# Side-chain swaps in a minibinder for a bacterial protein

The target was a bacterial pyridoxamine 5'-phosphate oxidase N-terminal domain-containing protein.

Target sequence: MRLKKPLERLFERERVCRVATAGLRGMPHLVPVCQVVAEGKIYFASGNDGRKALNLAANPRIAVTIDLYSDDWTHVKGVMVQGRARLHASGPRFRKIRALLYRKYPQYPREAALDESDSVVVEVTPTRVFTWGLGEPP

Starting minibinder sequence: GSSSSDVDFEKMTLGELKLEILIFFIEFLRNDEEARRNEESQEASLSEAFRDAKRNKKSKEELLAAALALFANNEKLYEAFRRRFVRRAS

Folding the sequences together gives this model.
Amino acid sequence: MRLKKPLERLFERERVCRVATAGLRGMPHLVPVCQVVAEGKIYFASGNDGRKALNLAANPRIAVTIDLYSDDWTHVKGVMVQGRARLHASGPRFRKIRALLYRKYPQYPREAALDESDSVVVEVTPTRVFTWGLGEPP
Amino acid sequence: GSSSSDVDFEKMTLGELKLEILIFFIEFLRNDEEARRNEESQEASLSEAFRDAKRNKKSKEELLAAALALFANNEKLYEAFRRRFVRRAS
């Protein structure tokens, strides 16, 4: 499935989301990533030598969340997306998403350049979407 | 084409080769209980070999040699890796 436009805008506006992955043994790994959205899918970069890449090569299931906490608990809101990941080590999808990441995060080309020798682009295709509080009046 | 099995690393980027090695390693783990018992240690060593290849600008051949050395503690893994990725050791 594809993210609906309001959710695409949320993921594009927010600076980080949290991604949960697990490998063959099932131990959860949960960390923040810098994300972009294209064509209703969520993308982020990872080192091809890290826990996320190892987990997703073994188990493509992924969960992604953004929470918008409020001390007024009637106004807490967020989204959790369950999906399947695909890893791109090269090619047109890698280059397109790298360009989007570099536009959203000018820090990338200076501090953590993404190249085909050591990076993957993770493509998250949503399968289920859960939201809370996003339809609440002001 | 679905015929096996020779990886043509000459046509791969280093990142593509790293991903192919990772996929191979995961597939082997699915089928070998002994290798699974060492998963965390093996994962850390593979990650370091990938980082080292970037840091020291190692060739694809040097990365393959490092992976062979890493897998040497499991004869089945070593031979499966060698057969698939290391063409002209002959």

Nothing was measured in a laboratory: every structure and outcome here was a computed prediction.

## 1. Position 23

Swapping I to R at position 23, in the binder's first helix, gave a design that outperformed the start in silico and became the current lead. The starting binder could not be placed reliably on the target, whereas this one could. R23 only grazed target L87, too little contact to explain the gain.

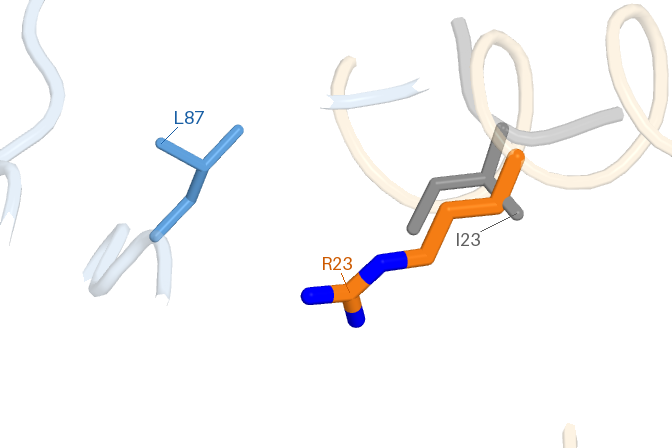
I to R at position 23 beside target L87, with the old side chain gray, the new one orange and the target residue blue. Dashes in these pictures mark polar contacts in a single prediction; the text goes by what most predictions agree on, which may be fewer bonds.

## 2. Positions 32 and 39

With D to N at position 32 and E to L at position 39, the design was predicted to bind worse than the current lead. Loop position 32 had no lasting target contact in either form. In the second helix, E39 had rested against target L24 and formed a salt bridge with target R25. Leucine touched both but could not pair with the charge, a plausible cost.

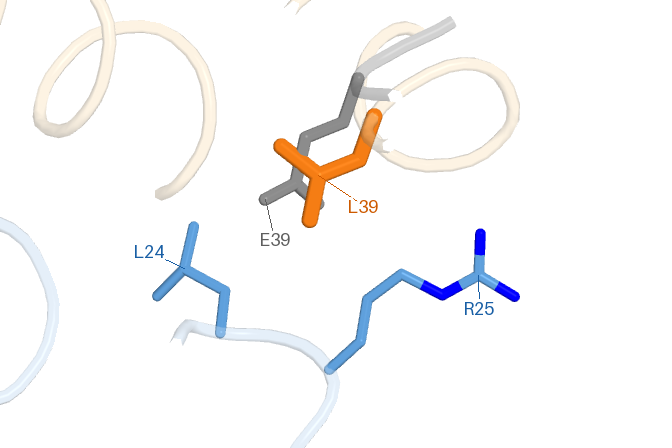
E to L at position 39, with target L24 and R25.

## 3. Position 54

A swap of K to R at position 54, in the second helix, left predicted binding about level and was not kept. Both side chains lay against target D118, but the salt bridge moved from D118 to target D49. Either positive residue apparently suited this acidic pair.

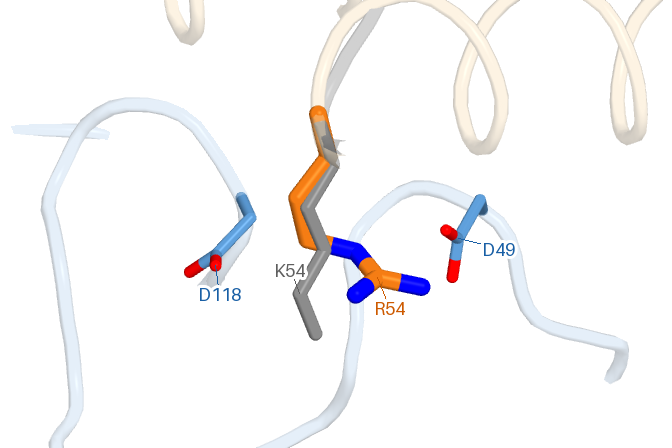
K to R at position 54, with target D49 and D118.

## 4. Position 39

Made alone, E to L at position 39 underperformed the current lead in silico. Leucine still touched target R25 but gave up the salt bridge and the contact with target L24. Binder K18 also lost its hydrogen bond to target N48. This swap was thus harmful without its partner from step 2, suggesting that R25 favored an acidic neighbor.

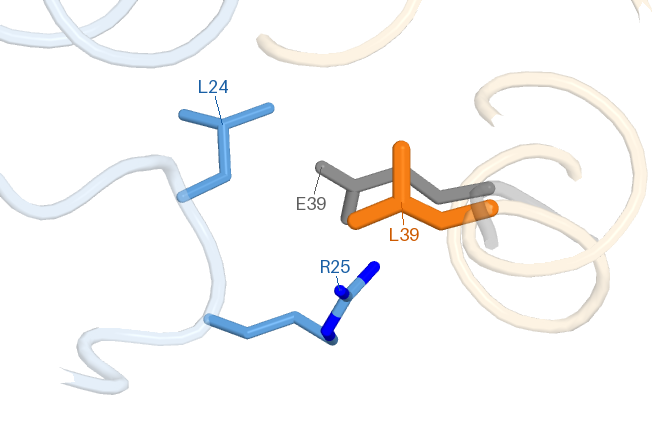
E to L at position 39, beside target L24 and R25.

## 5. Position 15

After G to D at position 15, the design was expected to be a much weaker binder. This first-helix glycine had shared a backbone-to-backbone hydrogen bond with target E116, and the variant had no reliable placement. Aspartate probably crowded a close approach while bringing negative charge to an already acidic target loop.

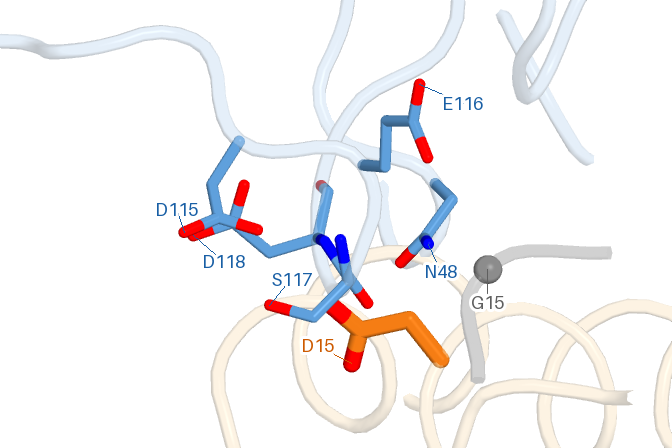
G to D at position 15, overlaid on the earlier pose, with target N48, D115, E116, S117 and D118.

## 6. Positions 15 and 18

Combining G to V at position 15 with K to N at position 18 made predicted binding far worse. Binder K18 had hydrogen-bonded to target N48 and the backbone of target S117, next to where G15 met the target. No dependable complex remained. Branched valine may have been too bulky, or asparagine too short, but the step could not separate them.

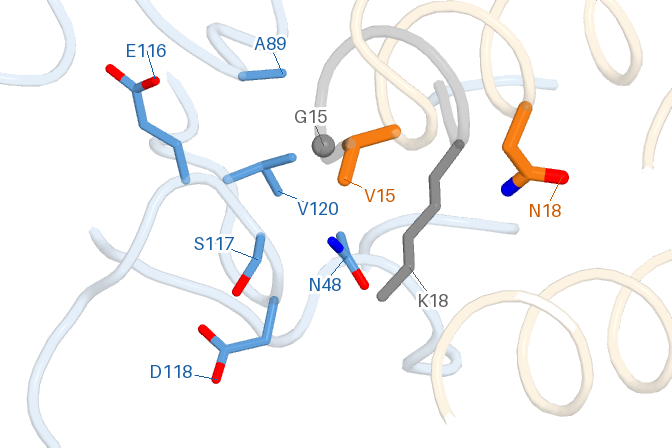
G to V at position 15 and K to N at position 18, with target residues including N48, E116, S117 and D118.

## 7. Position 50

The swap of F to V at position 50 underperformed by a wide margin in silico. From the second helix, F50 had leaned on target D49, and with valine the binding arrangement became uncertain. The smaller side chain probably could not replace the ring's broad surface, whether against the target or within the binder.

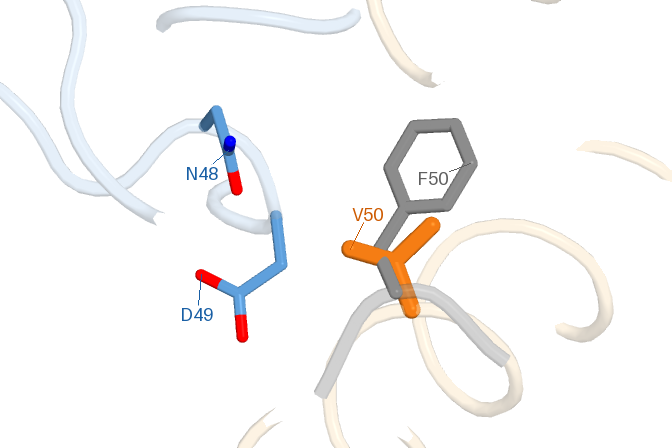
F to V at position 50, near target N48 and D49.

## 8. Position 54

Changing K to P at position 54 was expected to give a weaker binder. The salt bridge and packing with target D118 disappeared, as did the hydrogen bond from binder K18 to target N48. Proline has neither the charge nor the reach shared by lysine and arginine, and it may also have distorted the helix.

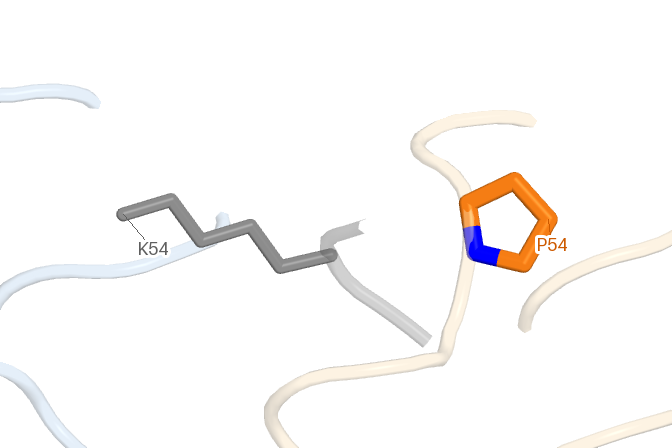
K to P at position 54, with the old binder overlaid on the new pose and no target residue near enough to draw.

## 9. Position 18

With K to E at position 18, the design was predicted to bind far worse. Lysine had donated hydrogen bonds to target N48 and the S117 backbone, and the variant found no convincing position on the target. Glutamate cannot normally donate such bonds, and nearby target D118 may have repelled it.

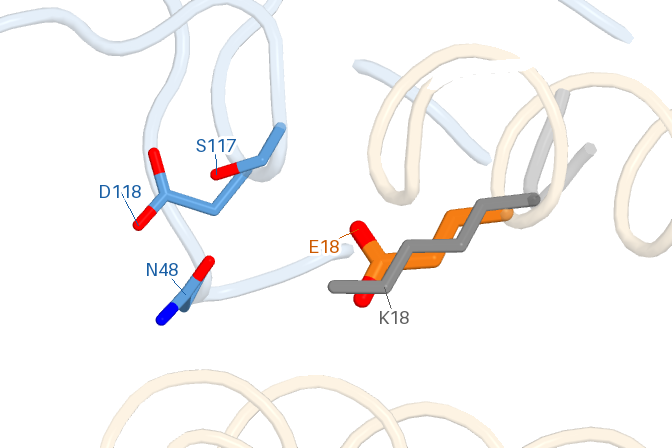
K to E at position 18, with target N48, S117 and D118.

## 10. Position 19

A swap of L to Y at position 19 greatly underperformed the current lead in silico. L19, in the first helix, had nestled against target L87 and A89, but the tyrosine variant could not be placed with confidence. That small nonpolar patch may have lacked room for a large ring with a polar tip.

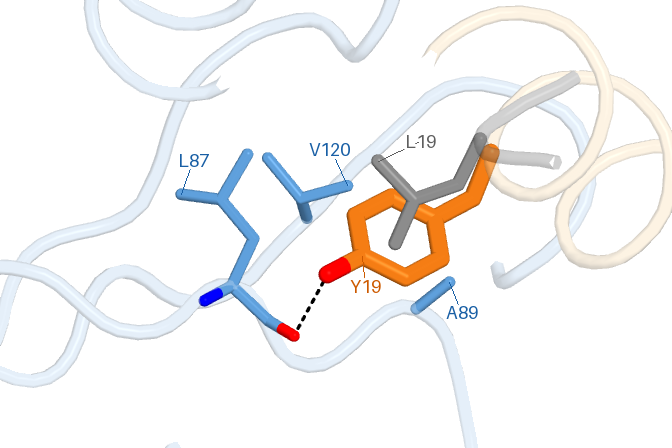
L to Y at position 19, with target L87, A89 and V120.

## 11. Positions 39 and 51

Together, E to R at position 39 and R to H at position 51 were expected to make a much weaker binder. Binder E39 had paired with target R25, and binder R51 had lain against target D49. The variant gave no trustworthy complex. Repulsion from R25 was a likely contributor, though the shorter histidine could also have mattered.

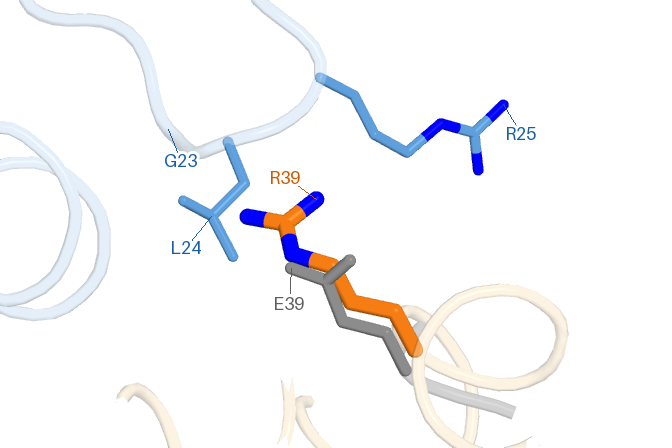
E to R at position 39, with target G23, L24 and R25.

## 12. Position 47

With S to L at position 47, in the second helix, the design was predicted to bind far better and became the current lead. Serine had hydrogen-bonded to the backbone of target D49. Leucine instead spread across target D49, G50 and L54, suggesting that covering this surface was worth more than the polar bond.

The first helix adjusted too. Binder L22 traded target A57 for A53, and binder I26 gained target L24 and L54. The hydrogen bonds from binder G15 to target E116 and from binder K18 to target N48 were lost, so neither was indispensable in this arrangement.

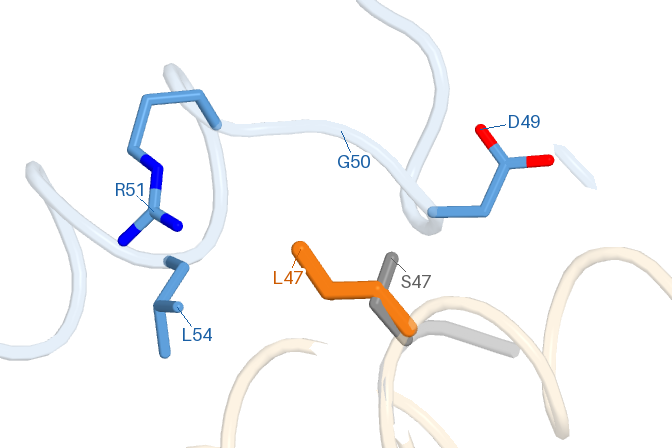
S to L at position 47, with target D49, G50, R51 and L54.

## 13. Positions 26 and 40

The pair I to E at position 26 and E to R at position 40 underperformed heavily in silico. Binder I26 had touched target L24, L54 and A58, whereas glutamate sat against L54, A57 and A58, a charge among nonpolar groups. At position 40, a salt bridge with target R25 became a meeting of like charges. Either mismatch could have caused the decline.

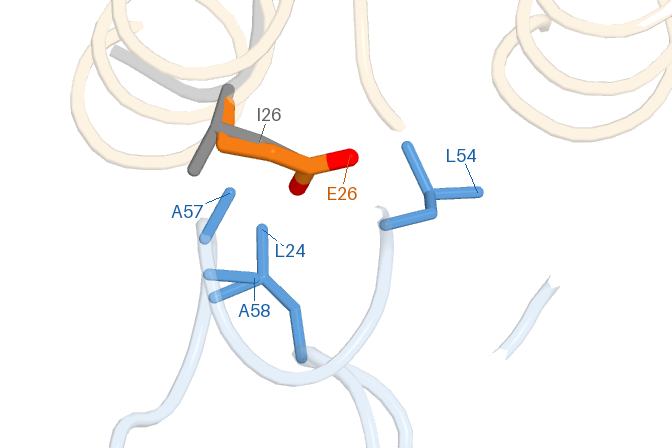
I to E at position 26, with target L24, L54, A57 and A58.

## 14. Position 25

Predicted binding became far worse with F to H at position 25. Neither residue made a persistent target contact, so direct interactions did not explain the result. Binder L22 lost target A53 while binder I26 gained target A57. Phenylalanine may have supported the binder's own fold and so positioned the first helix.

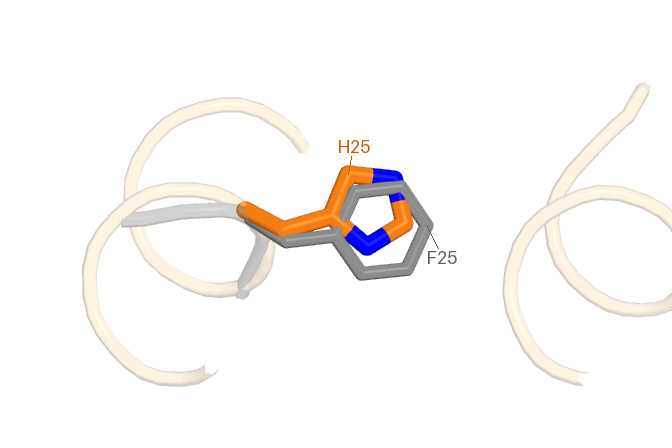
F to H at position 25, with no target residue close enough to show.

## 15. Positions 36 and 54

With R to M at position 36 and K to R at position 54, the design was expected to be a stronger binder, and both swaps passed into the current lead. R36 had made no sustained target contact. Methionine lay against target L24 and R25, and its backbone hydrogen-bonded to R25. Binder R54 formed a salt bridge with target D49 while still touching D118.

Elsewhere, binder L47 gained target R51, and binder E40 let go of target R25. The level result in step 3 pointed toward methionine as the source of the gain, but that comparison used an earlier lead, and M36 was never tried alone.

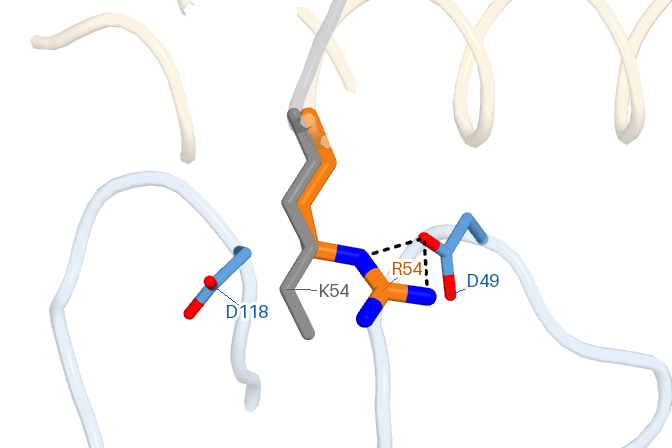
K to R at position 54, beside target D49 and D118.

## 16. Positions 39 and 40

Swapping E to L at position 39 and E to D at position 40 gave a design predicted to bind far worse. Of the two glutamates, only E39 had still formed a salt bridge with target R25, and the variant had no reliable placement. Losing that remaining bridge may have cost more than in step 4, although an effect of D40 could not be excluded.

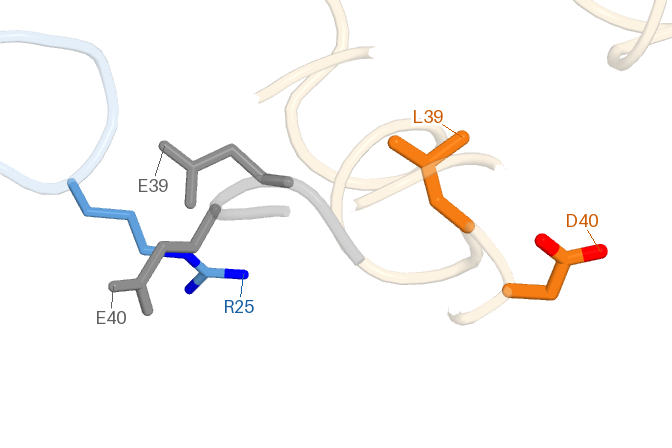
E to L at position 39 and E to D at position 40, overlaid on the earlier pose, with target R25.

## 17. Position 22

The design carrying L to D at position 22 was expected to be a far weaker binder. L22 had fitted against A53 and L54 on the target's helix, and without it the complex became uncertain. A short, charged side chain would probably have shed water there with no partner to repay the cost.

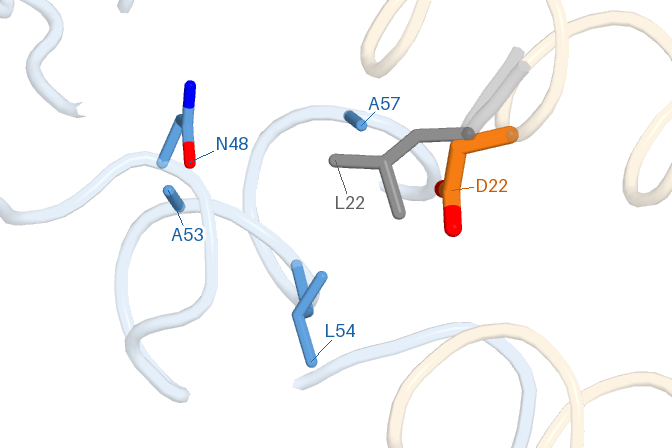
L to D at position 22, with target N48, A53, L54 and A57.

## 18. Position 30

A swap of R to K at position 30 roughly matched the current lead in silico and was not carried forward. Lysine preserved this first-helix position's contact with target L24 but lost the hydrogen bond to the backbone of target A58. That bond seemed to contribute little.

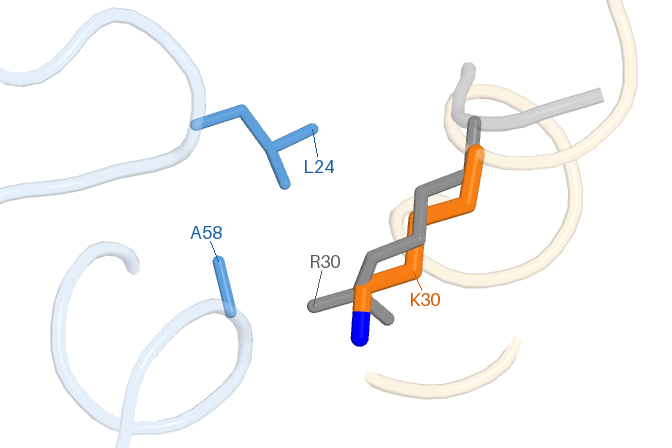
R to K at position 30, with target L24 and A58.

## 19. Positions 16 and 54

With E to D at position 16 and R to D at position 54, the design underperformed sharply in silico. Binder D16 kept the hydrogen bond to target S90 but not the packing. Binder D54 put negative charge beside target D49 and D118, where there had been a salt bridge, and binder L47 lost target R51 and L54. Repulsion seemed the likelier cause, though neither swap was isolated.

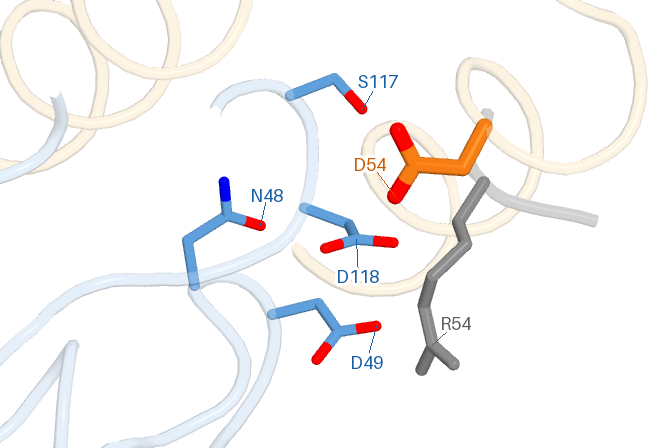
R to D at position 54, with target N48, D49, S117 and D118.

## The resulting design and the target's preferences

The best design came from step 15 and was predicted to bind far better than the start, with a confidently modelled interface. It carried I to R at position 23, R to M at position 36, S to L at position 47 and K to R at position 54.

Final sequence: GSSSSDVDFEKMTLGELKLEILRFFIEFLRNDEEAMRNEESQEASLLEAFRDARRNKKSKEELLAAALALFANNEKLYEAFRRRFVRRAS

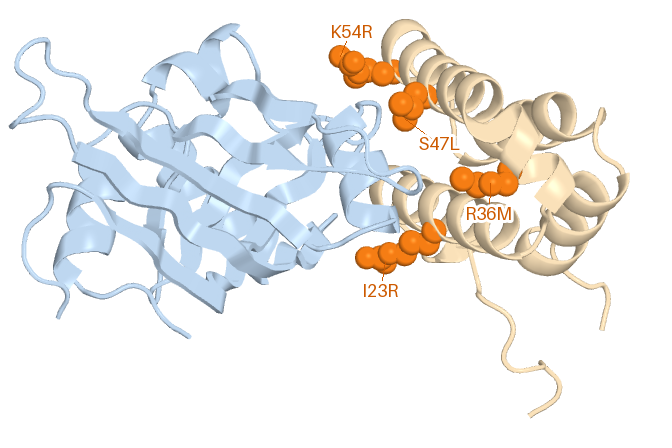
The whole final complex, with the target pale blue, the binder pale orange and side chains that differ from the start as orange spheres.

The predictions favored a nonpolar center, with binder L22, I26 and L47 gathered around target L54. Leucine at position 47 brought the largest predicted gain. On the flanks, binder L19 covered target L87, F50 rested on target D49, and M36 met target L24 and R25.

Around that center, they favored complementary charges: glutamate at binder position 39 for target R25, lysine at 18 for the target's N48 and S117 loops, and lysine or arginine at 54 for target D49 and D118. Exchanging lysine and arginine made little difference at positions 30 and 54.

The predictions argued against acidic residues at binder positions 15, 18 and 22, and probably at 26 and 54, as well as leucine at 39, tyrosine at 19, valine at 50 and proline at 54. Arginine at 39 or 40, facing target R25, also looked unfavorable, though it appeared only in paired swaps. Finally, they favored keeping glycine at 15, where the chains ran close together, and phenylalanine at 25, which mattered without any steady hold on the target.